Tuning a minibinder against an addiction module antidote protein

The target, an addiction module antidote protein from Pseudomonadota: MSQVLEDGDNDELIRSLGHIAKAKGMAVVAKDSGLGRESLYKALSPGSQPRFETITKVINALGLKISIHT

The starting binder, 85 residues long: DEKIKIKVKKNKDGYHVTVIVEDDNGKTYEFELELDKEQFRKLKKEIKSHGSEIERVVERYKNSKDPLVRIIVAVLKALLALFRQ

In silico complex, binder last:
Amino acid sequence: MSQVLEDGDNDELIRSLGHIAKAKGMAVVAKDSGLGRESLYKALSPGSQPRFETITKVINALGLKISIHT
Amino acid sequence: DEKIKIKVKKNKDGYHVTVIVEDDNGKTYEFELELDKEQFRKLKKEIKSHGSEIERVVERYKNSKDPLVRIIVAVLKALLALFRQ
């Protein structure tokens, strides 16, 4: 079983995701991710240490679809 | 090396951005952003405003073995390439 973000220095990565989410619209991202707006803001806050599940939901709401092609 | 393909189609309602990333193992990751005109302009501004920070993140995590981190880094690299040219 693996974790999405392992060490405690992921603040920069999360902040960068936050910039993208803000540009798309926090309300839209919250709706599409199934997160409440408060949960989304907390998850994208520096030092929050969000769970991998939350990060995955945000990534999917931004339109990131993982498909394997050969 | 960089294996990132970006397509942007502008239509009457906004922009459709497709990014395709191929990793060293030949796995392909595809994501699609559908943005109206305001969202596209705001995304461009956010990427330009925070470009140095985003570049640092890309460098710091470029060798991560975590698949999700690699996807995030690939997206950040693509957006930098698109807007900071």

The site spans a helical face of the target, with greasy Leu13, Ile20 and Ile59 and charged Glu12 and Arg15, and a strand running from Leu64 to His69. The binder meets it with its first helix, second helix and third strand. All structures and binding outcomes here are computed, with no measurements behind them.

Each variant is built on the best design so far, and only improvements carry forward. Substituted residues always belong to the binder.

1. Q: Do Glu53 to His, Tyr61 to Asn and Leu79 to Trp compromise binding? A: Yes, predicted binding weakens. In the first helix, His53 hydrogen-bonds to target Glu12 but gives up the salt bridge to target Arg15. Little Asn61 only grazes target Asp9 and Leu13, which tyrosine held with a backbone hydrogen bond and packing, respectively. Trp79 keeps leucine's partner, target Ile20.

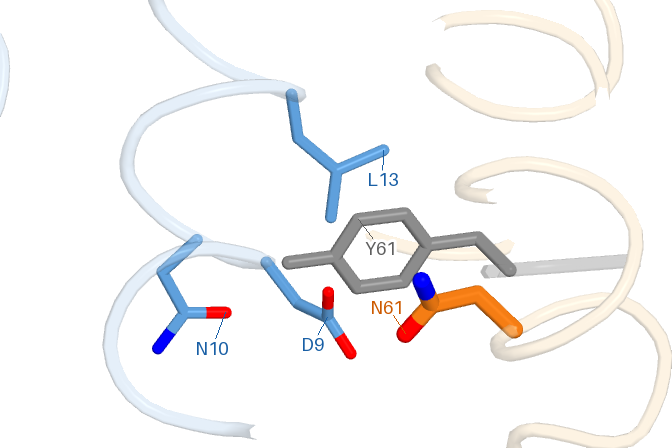
Tyr61 to Asn beside target Asp9, Asn10 and Leu13, with the old side chain gray, the new one orange and target residues blue. The close-ups each come from a single predicted structure, whose polar contacts are dashed; the text follows the consensus of the predictions, so the two can differ.

2. Q: Is the variant with Phe31 to Tyr and Val57 to Ile an improvement? A: No, it's a predicted step backward. On the strand, position 31 moves from target Leu64 to Ile66. Ile57 still touches target Glu12 and Leu13, but neighboring Arg56 loses its salt bridge to Glu12, perhaps through crowding.

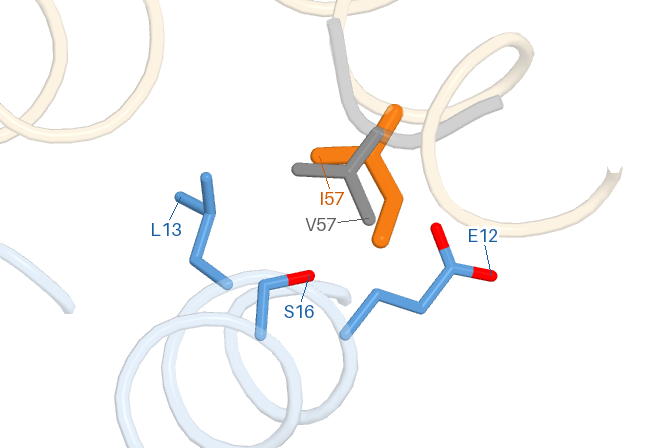
Val57 to Ile near target Glu12, Leu13 and Ser16.

3. Q: Do Glu32 to Trp, Leu33 to Met and Arg56 to Gln weaken or strengthen the association? A: Neither, as modelled. Trp32 gains packing against target Lys65, Met33 trades target Leu62 for Leu64, and Gln56 drops the salt bridge to target Glu12. Gains and losses may cancel.

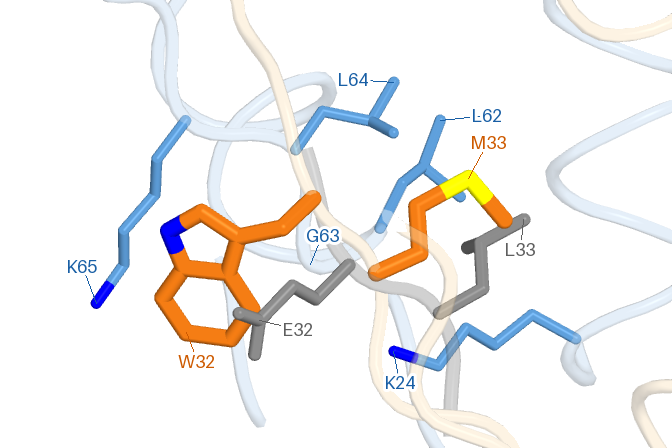
Glu32 to Trp and Leu33 to Met near target Leu62, Leu64 and Lys65.

4. Q: Would Leu35 to Phe and Tyr61 to Phe change binding? A: Essentially no change is predicted. Phe35 rests on target Lys24 as leucine did. Phe61 loses the hydrogen bond but lies against target Asp9 and Leu13, suggesting that the ring matters more than its hydroxyl.

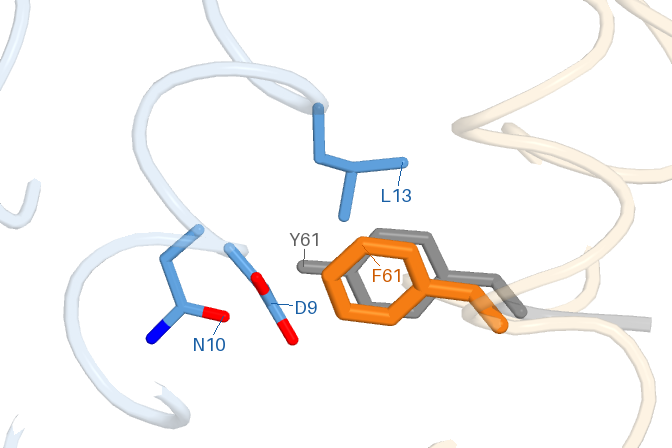
Tyr61 to Phe beside target Asp9, Asn10 and Leu13.

5. Q: Is binding compromised by Glu46 to Arg, Arg60 to Ala and Leu76 to Trp? A: Yes, severely in the prediction, which finds no reliable binding arrangement. Alanine cannot keep Arg60's salt bridges to target Asp9 and Glu12, tryptophan may be too big against target Ser16, and Arg46 reverses a charge near target His19. Any could be responsible.

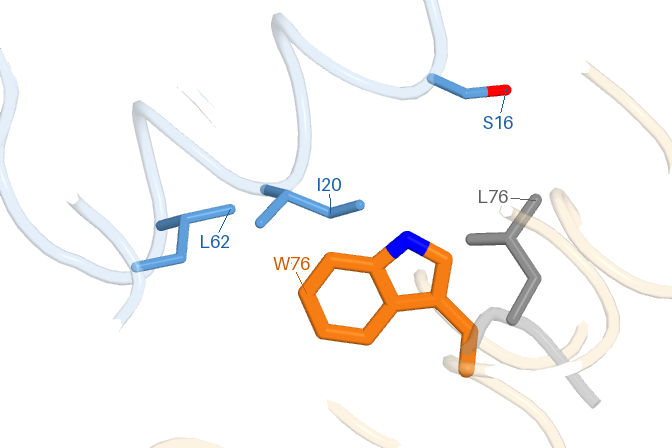
Leu76 to Trp near target Ser16, Ile20 and Leu62.

6. Q: Do Leu68 to Tyr and Leu76 to His improve on the best design so far? A: No, computed binding falls. Both sit in the second helix. Tyr68 leaves target Ile55 and Ile59 for Phe52. His76 adds a hydrogen bond to target Ser16, which may not repay putting a polar ring into a largely greasy interface.

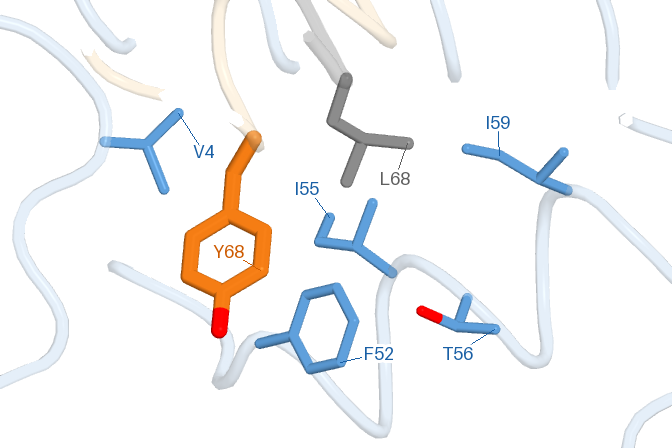
Leu68 to Tyr near target Phe52, Ile55 and Ile59.

7. Q: Do Ile72 to Phe and Leu79 to Ile strengthen or weaken the association? A: They are predicted to weaken it. Phe72 keeps target Leu13, Leu17 and Ile59 and adds Ile55, while Ile79 stays on target Ile20. The contacts don't explain the decline, though the new shapes may fit less comfortably.

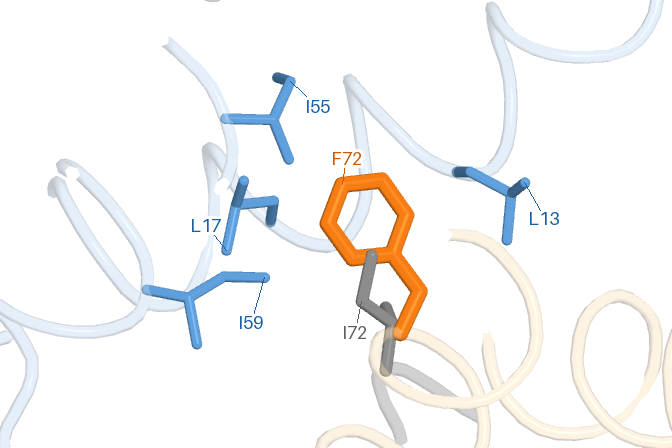
Ile72 to Phe among target Leu13, Leu17, Ile55 and Ile59.

8. Q: Would the binder hold any differently with Glu32 to Phe, Leu68 to Ser and Ile71 to Phe? A: Yes, more weakly, as modelled. Phe32 only skims the target. Phe71 extends from target Ile66 to Ile59 and Leu64, but Ser68 abandons target Ile55 and Ile59 for Phe52. Serine probably covers this oily patch poorly.

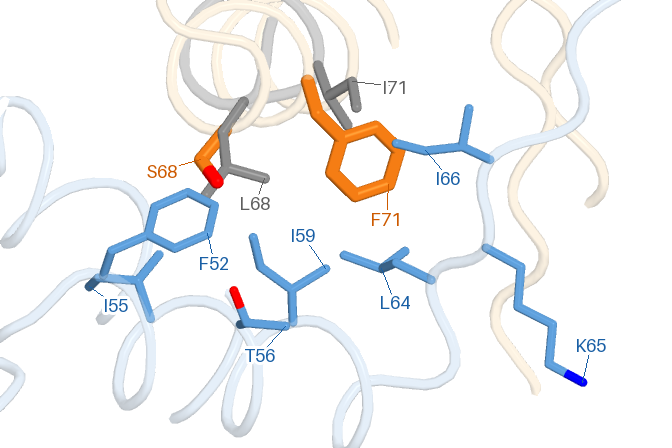
Ile71 to Phe and Leu68 to Ser near target Phe52, Ile59 and Ile66.

9. Q: Do Glu2 to Asn and Lys42 to Glu compromise binding? A: No, predicted binding is intact. Position 2, in a loop, makes no lasting contact either way. Glu42 stays on target Ala23 but loses lysine's hydrogen bond to the backbone of target Lys22. Binder Glu46 gains a salt bridge to that lysine, possibly compensating.

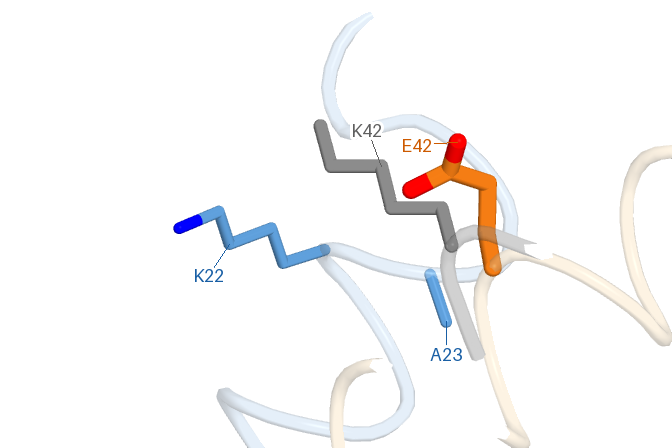
Lys42 to Glu beside target Lys22 and Ala23.

10. Q: Is the variant with Glu46 to His and Tyr61 to Asn an improvement? A: No, it's a large predicted step backward, with no trustworthy placement on the target. Glu46 only brushed target His19 and Ala23, whereas Tyr61 gripped target Asp9 and Leu13. Losing that ring is a plausible cause, but position 46 also changed in variant 5.

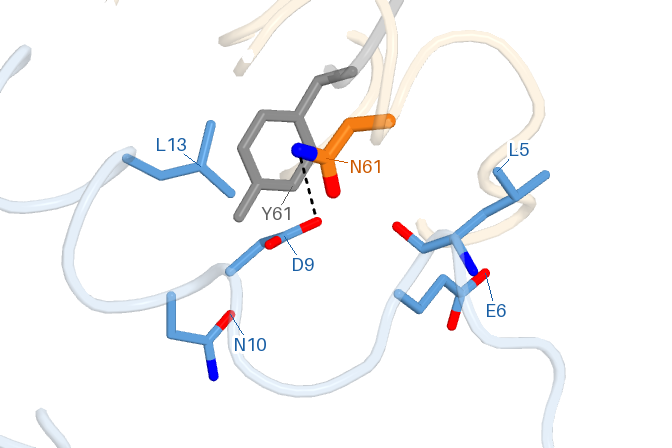
Tyr61 to Asn near target Asp9, Asn10 and Leu13.

11. Q: Do Tyr29 to Arg and Phe31 to Leu weaken or strengthen the association? A: Neither, by prediction. Arg29 settles against target Ile66, which tyrosine hardly reached, while the smaller Leu31 lets go of target Leu64. This looks like an even trade along the strand.

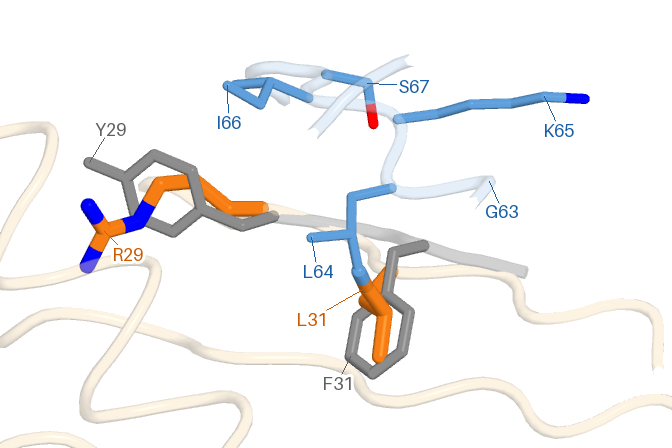
Phe31 to Leu and Tyr29 to Arg along target Leu64 through Ser67.

12. Q: Would Glu30 to His, Arg60 to Lys and Leu68 to Ile change binding? A: Yes, it is predicted to strengthen, and all three carry forward. Where glutamate made glancing contact, His30 packs against target Lys65 and pairs with it backbone to backbone. Binder Thr28 pairs likewise with target Ser67. Lys60 keeps the salt bridge to target Glu12 but not Asp9, and binder Ile68 moves from target Ile55 and Ile59 to Phe52. Strand pairing may outweigh the losses.

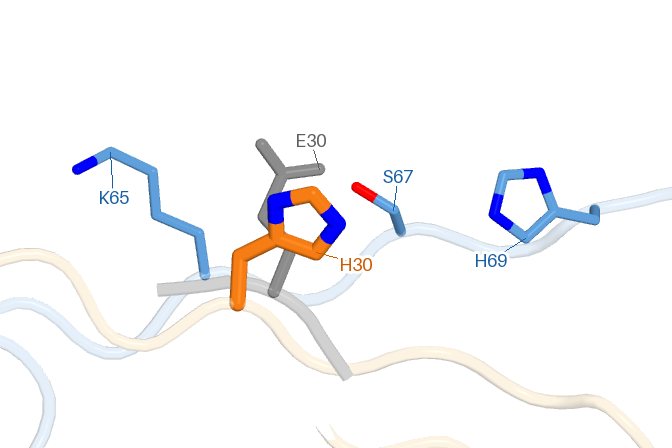
Glu30 to His beside target Lys65, Ser67 and His69.

13. Q: Is binding compromised by Leu43 to Tyr, His50 to Lys and Val57 to Thr? A: No, computed binding strengthens, and these first-helix substitutions stay. Tyr43 keeps target Ile20 and Ala23, adds Lys24 and hydrogen-bonds to Leu62's backbone. Lys50 remains on target His19. Thr57, valine-sized but polar, keeps target Leu13 and hydrogen-bonds to Ser16. The binder also shifts, so Thr28 now pairs with target His69 and His30 with target Ser67. No single substitution can claim the gain.

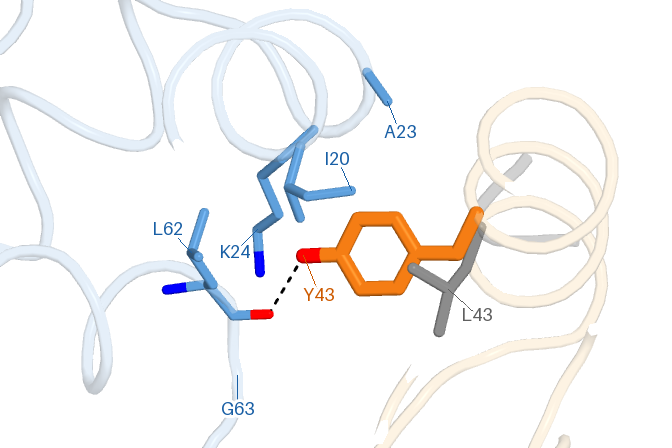
Leu43 to Tyr near target Ile20, Lys24 and Leu62, with the old binder laid onto the new pose.

14. Q: Do Tyr29 to Trp, Glu32 to Met and Glu46 to Trp improve on the best design so far? A: No, predicted binding is far worse, and the complex becomes uncertain. Tyr29 had rested on target Ile68, Glu32 paired with target Lys65's backbone, and Glu46 fitted against target His19 and Ala23. Tryptophan may overcrowd either spot it enters.

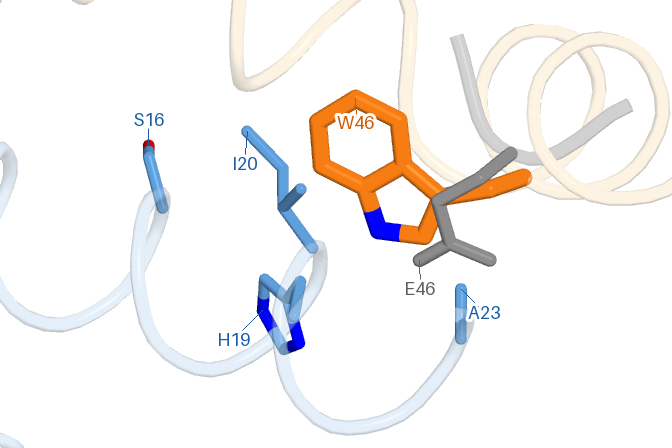
Glu46 to Trp near target His19, Ile20 and Ala23.

15. Q: Do Lys50 to Leu, Glu53 to Asp and Lys60 to Ile strengthen or weaken the association? A: They weaken it greatly in the prediction, leaving no dependable pose. Isoleucine cannot make Lys60's salt bridges, now to target Asp9 and Glu12. Shorter Asp53 may fall short of target Arg15 and His19, and Leu50 removes a charge beside that histidine.

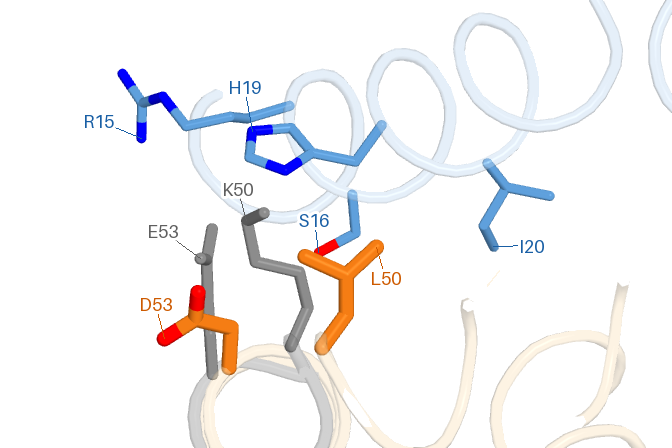
Glu53 to Asp and Lys50 to Leu near target Arg15 and His19.

16. Q: Would the binder hold any differently with Gln39 to Glu and Lys42 to Val? A: Essentially no differently, as modelled. Glu39 forms a salt bridge with target Lys24 and Val42 packs against target Ala23, where the old residues scarcely touched. Contacts at this edge of the interface seem to count for little.

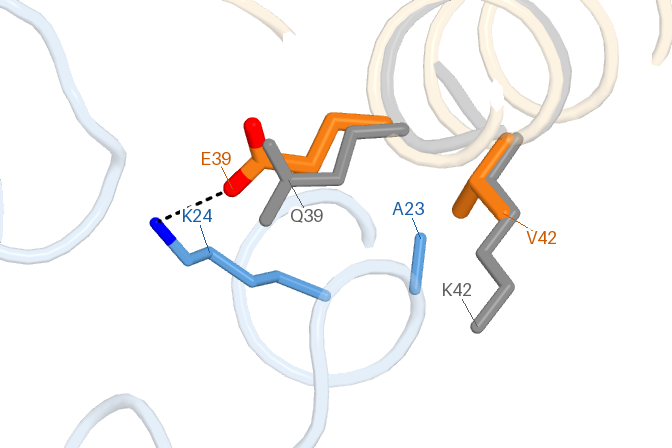
Lys42 to Val and Gln39 to Glu beside target Ala23 and Lys24.

17. Q: Do Leu35 to Ile and Ile71 to Leu compromise binding? A: No, they are predicted to strengthen it, and both are kept. Ile35 goes from no lasting contact to brushing target Leu62. Position 71 keeps target Phe52 and exchanges target Ile68 for Ile59 and Ile66, suggesting that leucine's shape better fills the space between the target's helix and strand.

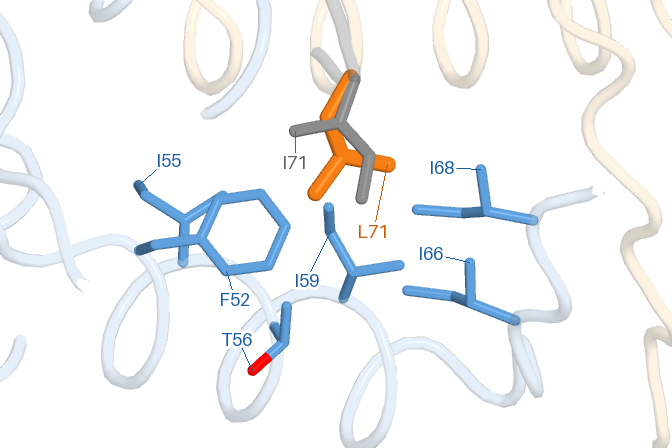
Ile71 to Leu among target Phe52, Ile59, Ile66 and Ile68.

18. Q: Is the variant with Lys27 to Ile and Glu32 to Trp an improvement? A: Yes, a predicted improvement, and both carry forward. Ile27 largely releases target Ile68. Trp32 preserves the backbone bond to target Lys65 and lays its ring over Lys65 and Ser67. Variant 3 included Trp32 without a net gain, so any benefit may depend on the paired strand or the accompanying substitutions.

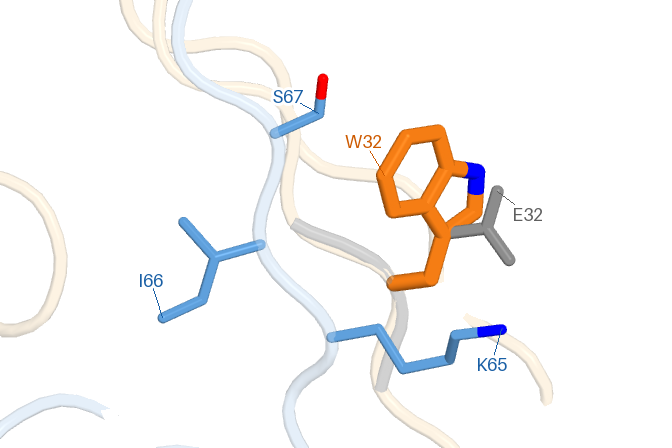
Glu32 to Trp beside target Lys65, Ile66 and Ser67.

19. Q: Do Lys12 to Pro and Lys42 to Glu weaken or strengthen the association? A: Neither, by prediction. Loop position 12 has no steady contact before or after, and position 42 merely grazes target Ala23 with either charge.

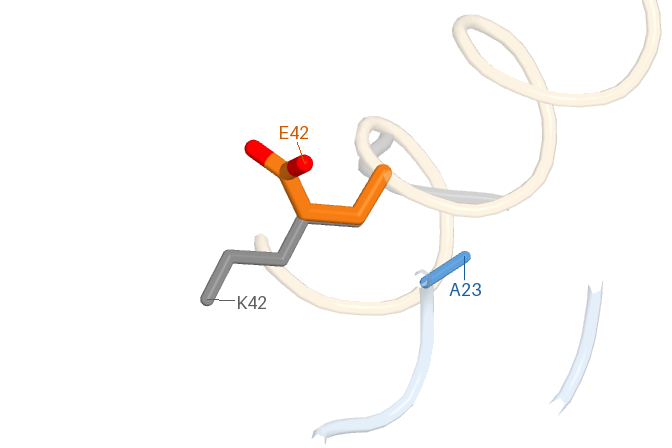
Lys42 to Glu beside target Ala23.

The overall best is variant 18, predicted to bind far better than the start, with a confidently modelled interface: DEKIKIKVKKNKDGYHVTVIVEDDNGITYHFWLEIDKEQFRKYKKEIKSKGSEIERTVEKYKNSKDPIVRLIVAVLKALLALFRQ

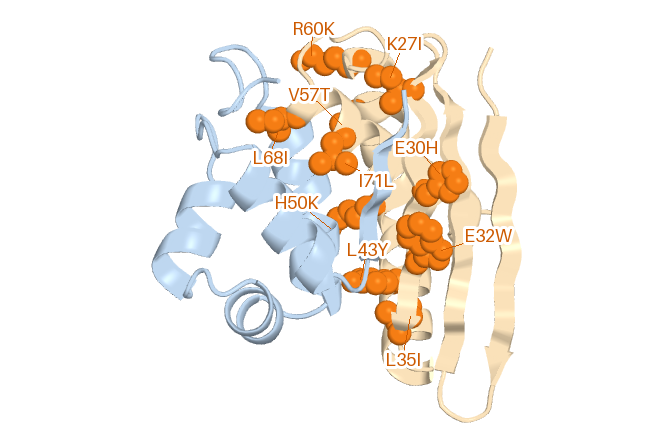
The final complex, with the target pale blue, the binder pale orange and side chains that differ from the start as orange spheres.

So what does this target want? Substitutions came in groups, so preferences at single positions are inferences. The predictions favor a binder strand paired edge to edge with the target's: binder positions 28, 30, 32 and 34 bond to the backbones of target His69, Ser67, Lys65 and Gly63, with His30, Phe31 and Trp32 adding side-chain packing.

On the second helix, they favor medium aliphatic side chains: binder Ile68, Leu71 and Ile72 on the greasy surface around target Phe52, Ile55 and Ile59, Leu76 against target Ser16, and Leu79 against target Ile20. On the first helix, they favor Tyr43 reaching target Leu62's backbone, Thr57 bonding to target Ser16, and an aromatic ring at 61 over target Leu13. Charges should be complementary, with Glu53 facing target Arg15 and a positive residue at 60 facing target Asp9 and Glu12.

The predictions argue against rings at binder positions 68, 71, 72, 76 and 79, serine at 68, asparagine at 61, an uncharged 60, and replacing Glu46 or Glu53. Every variant with one of these changes fared worse, while position 42 tolerated both a reversed charge and none.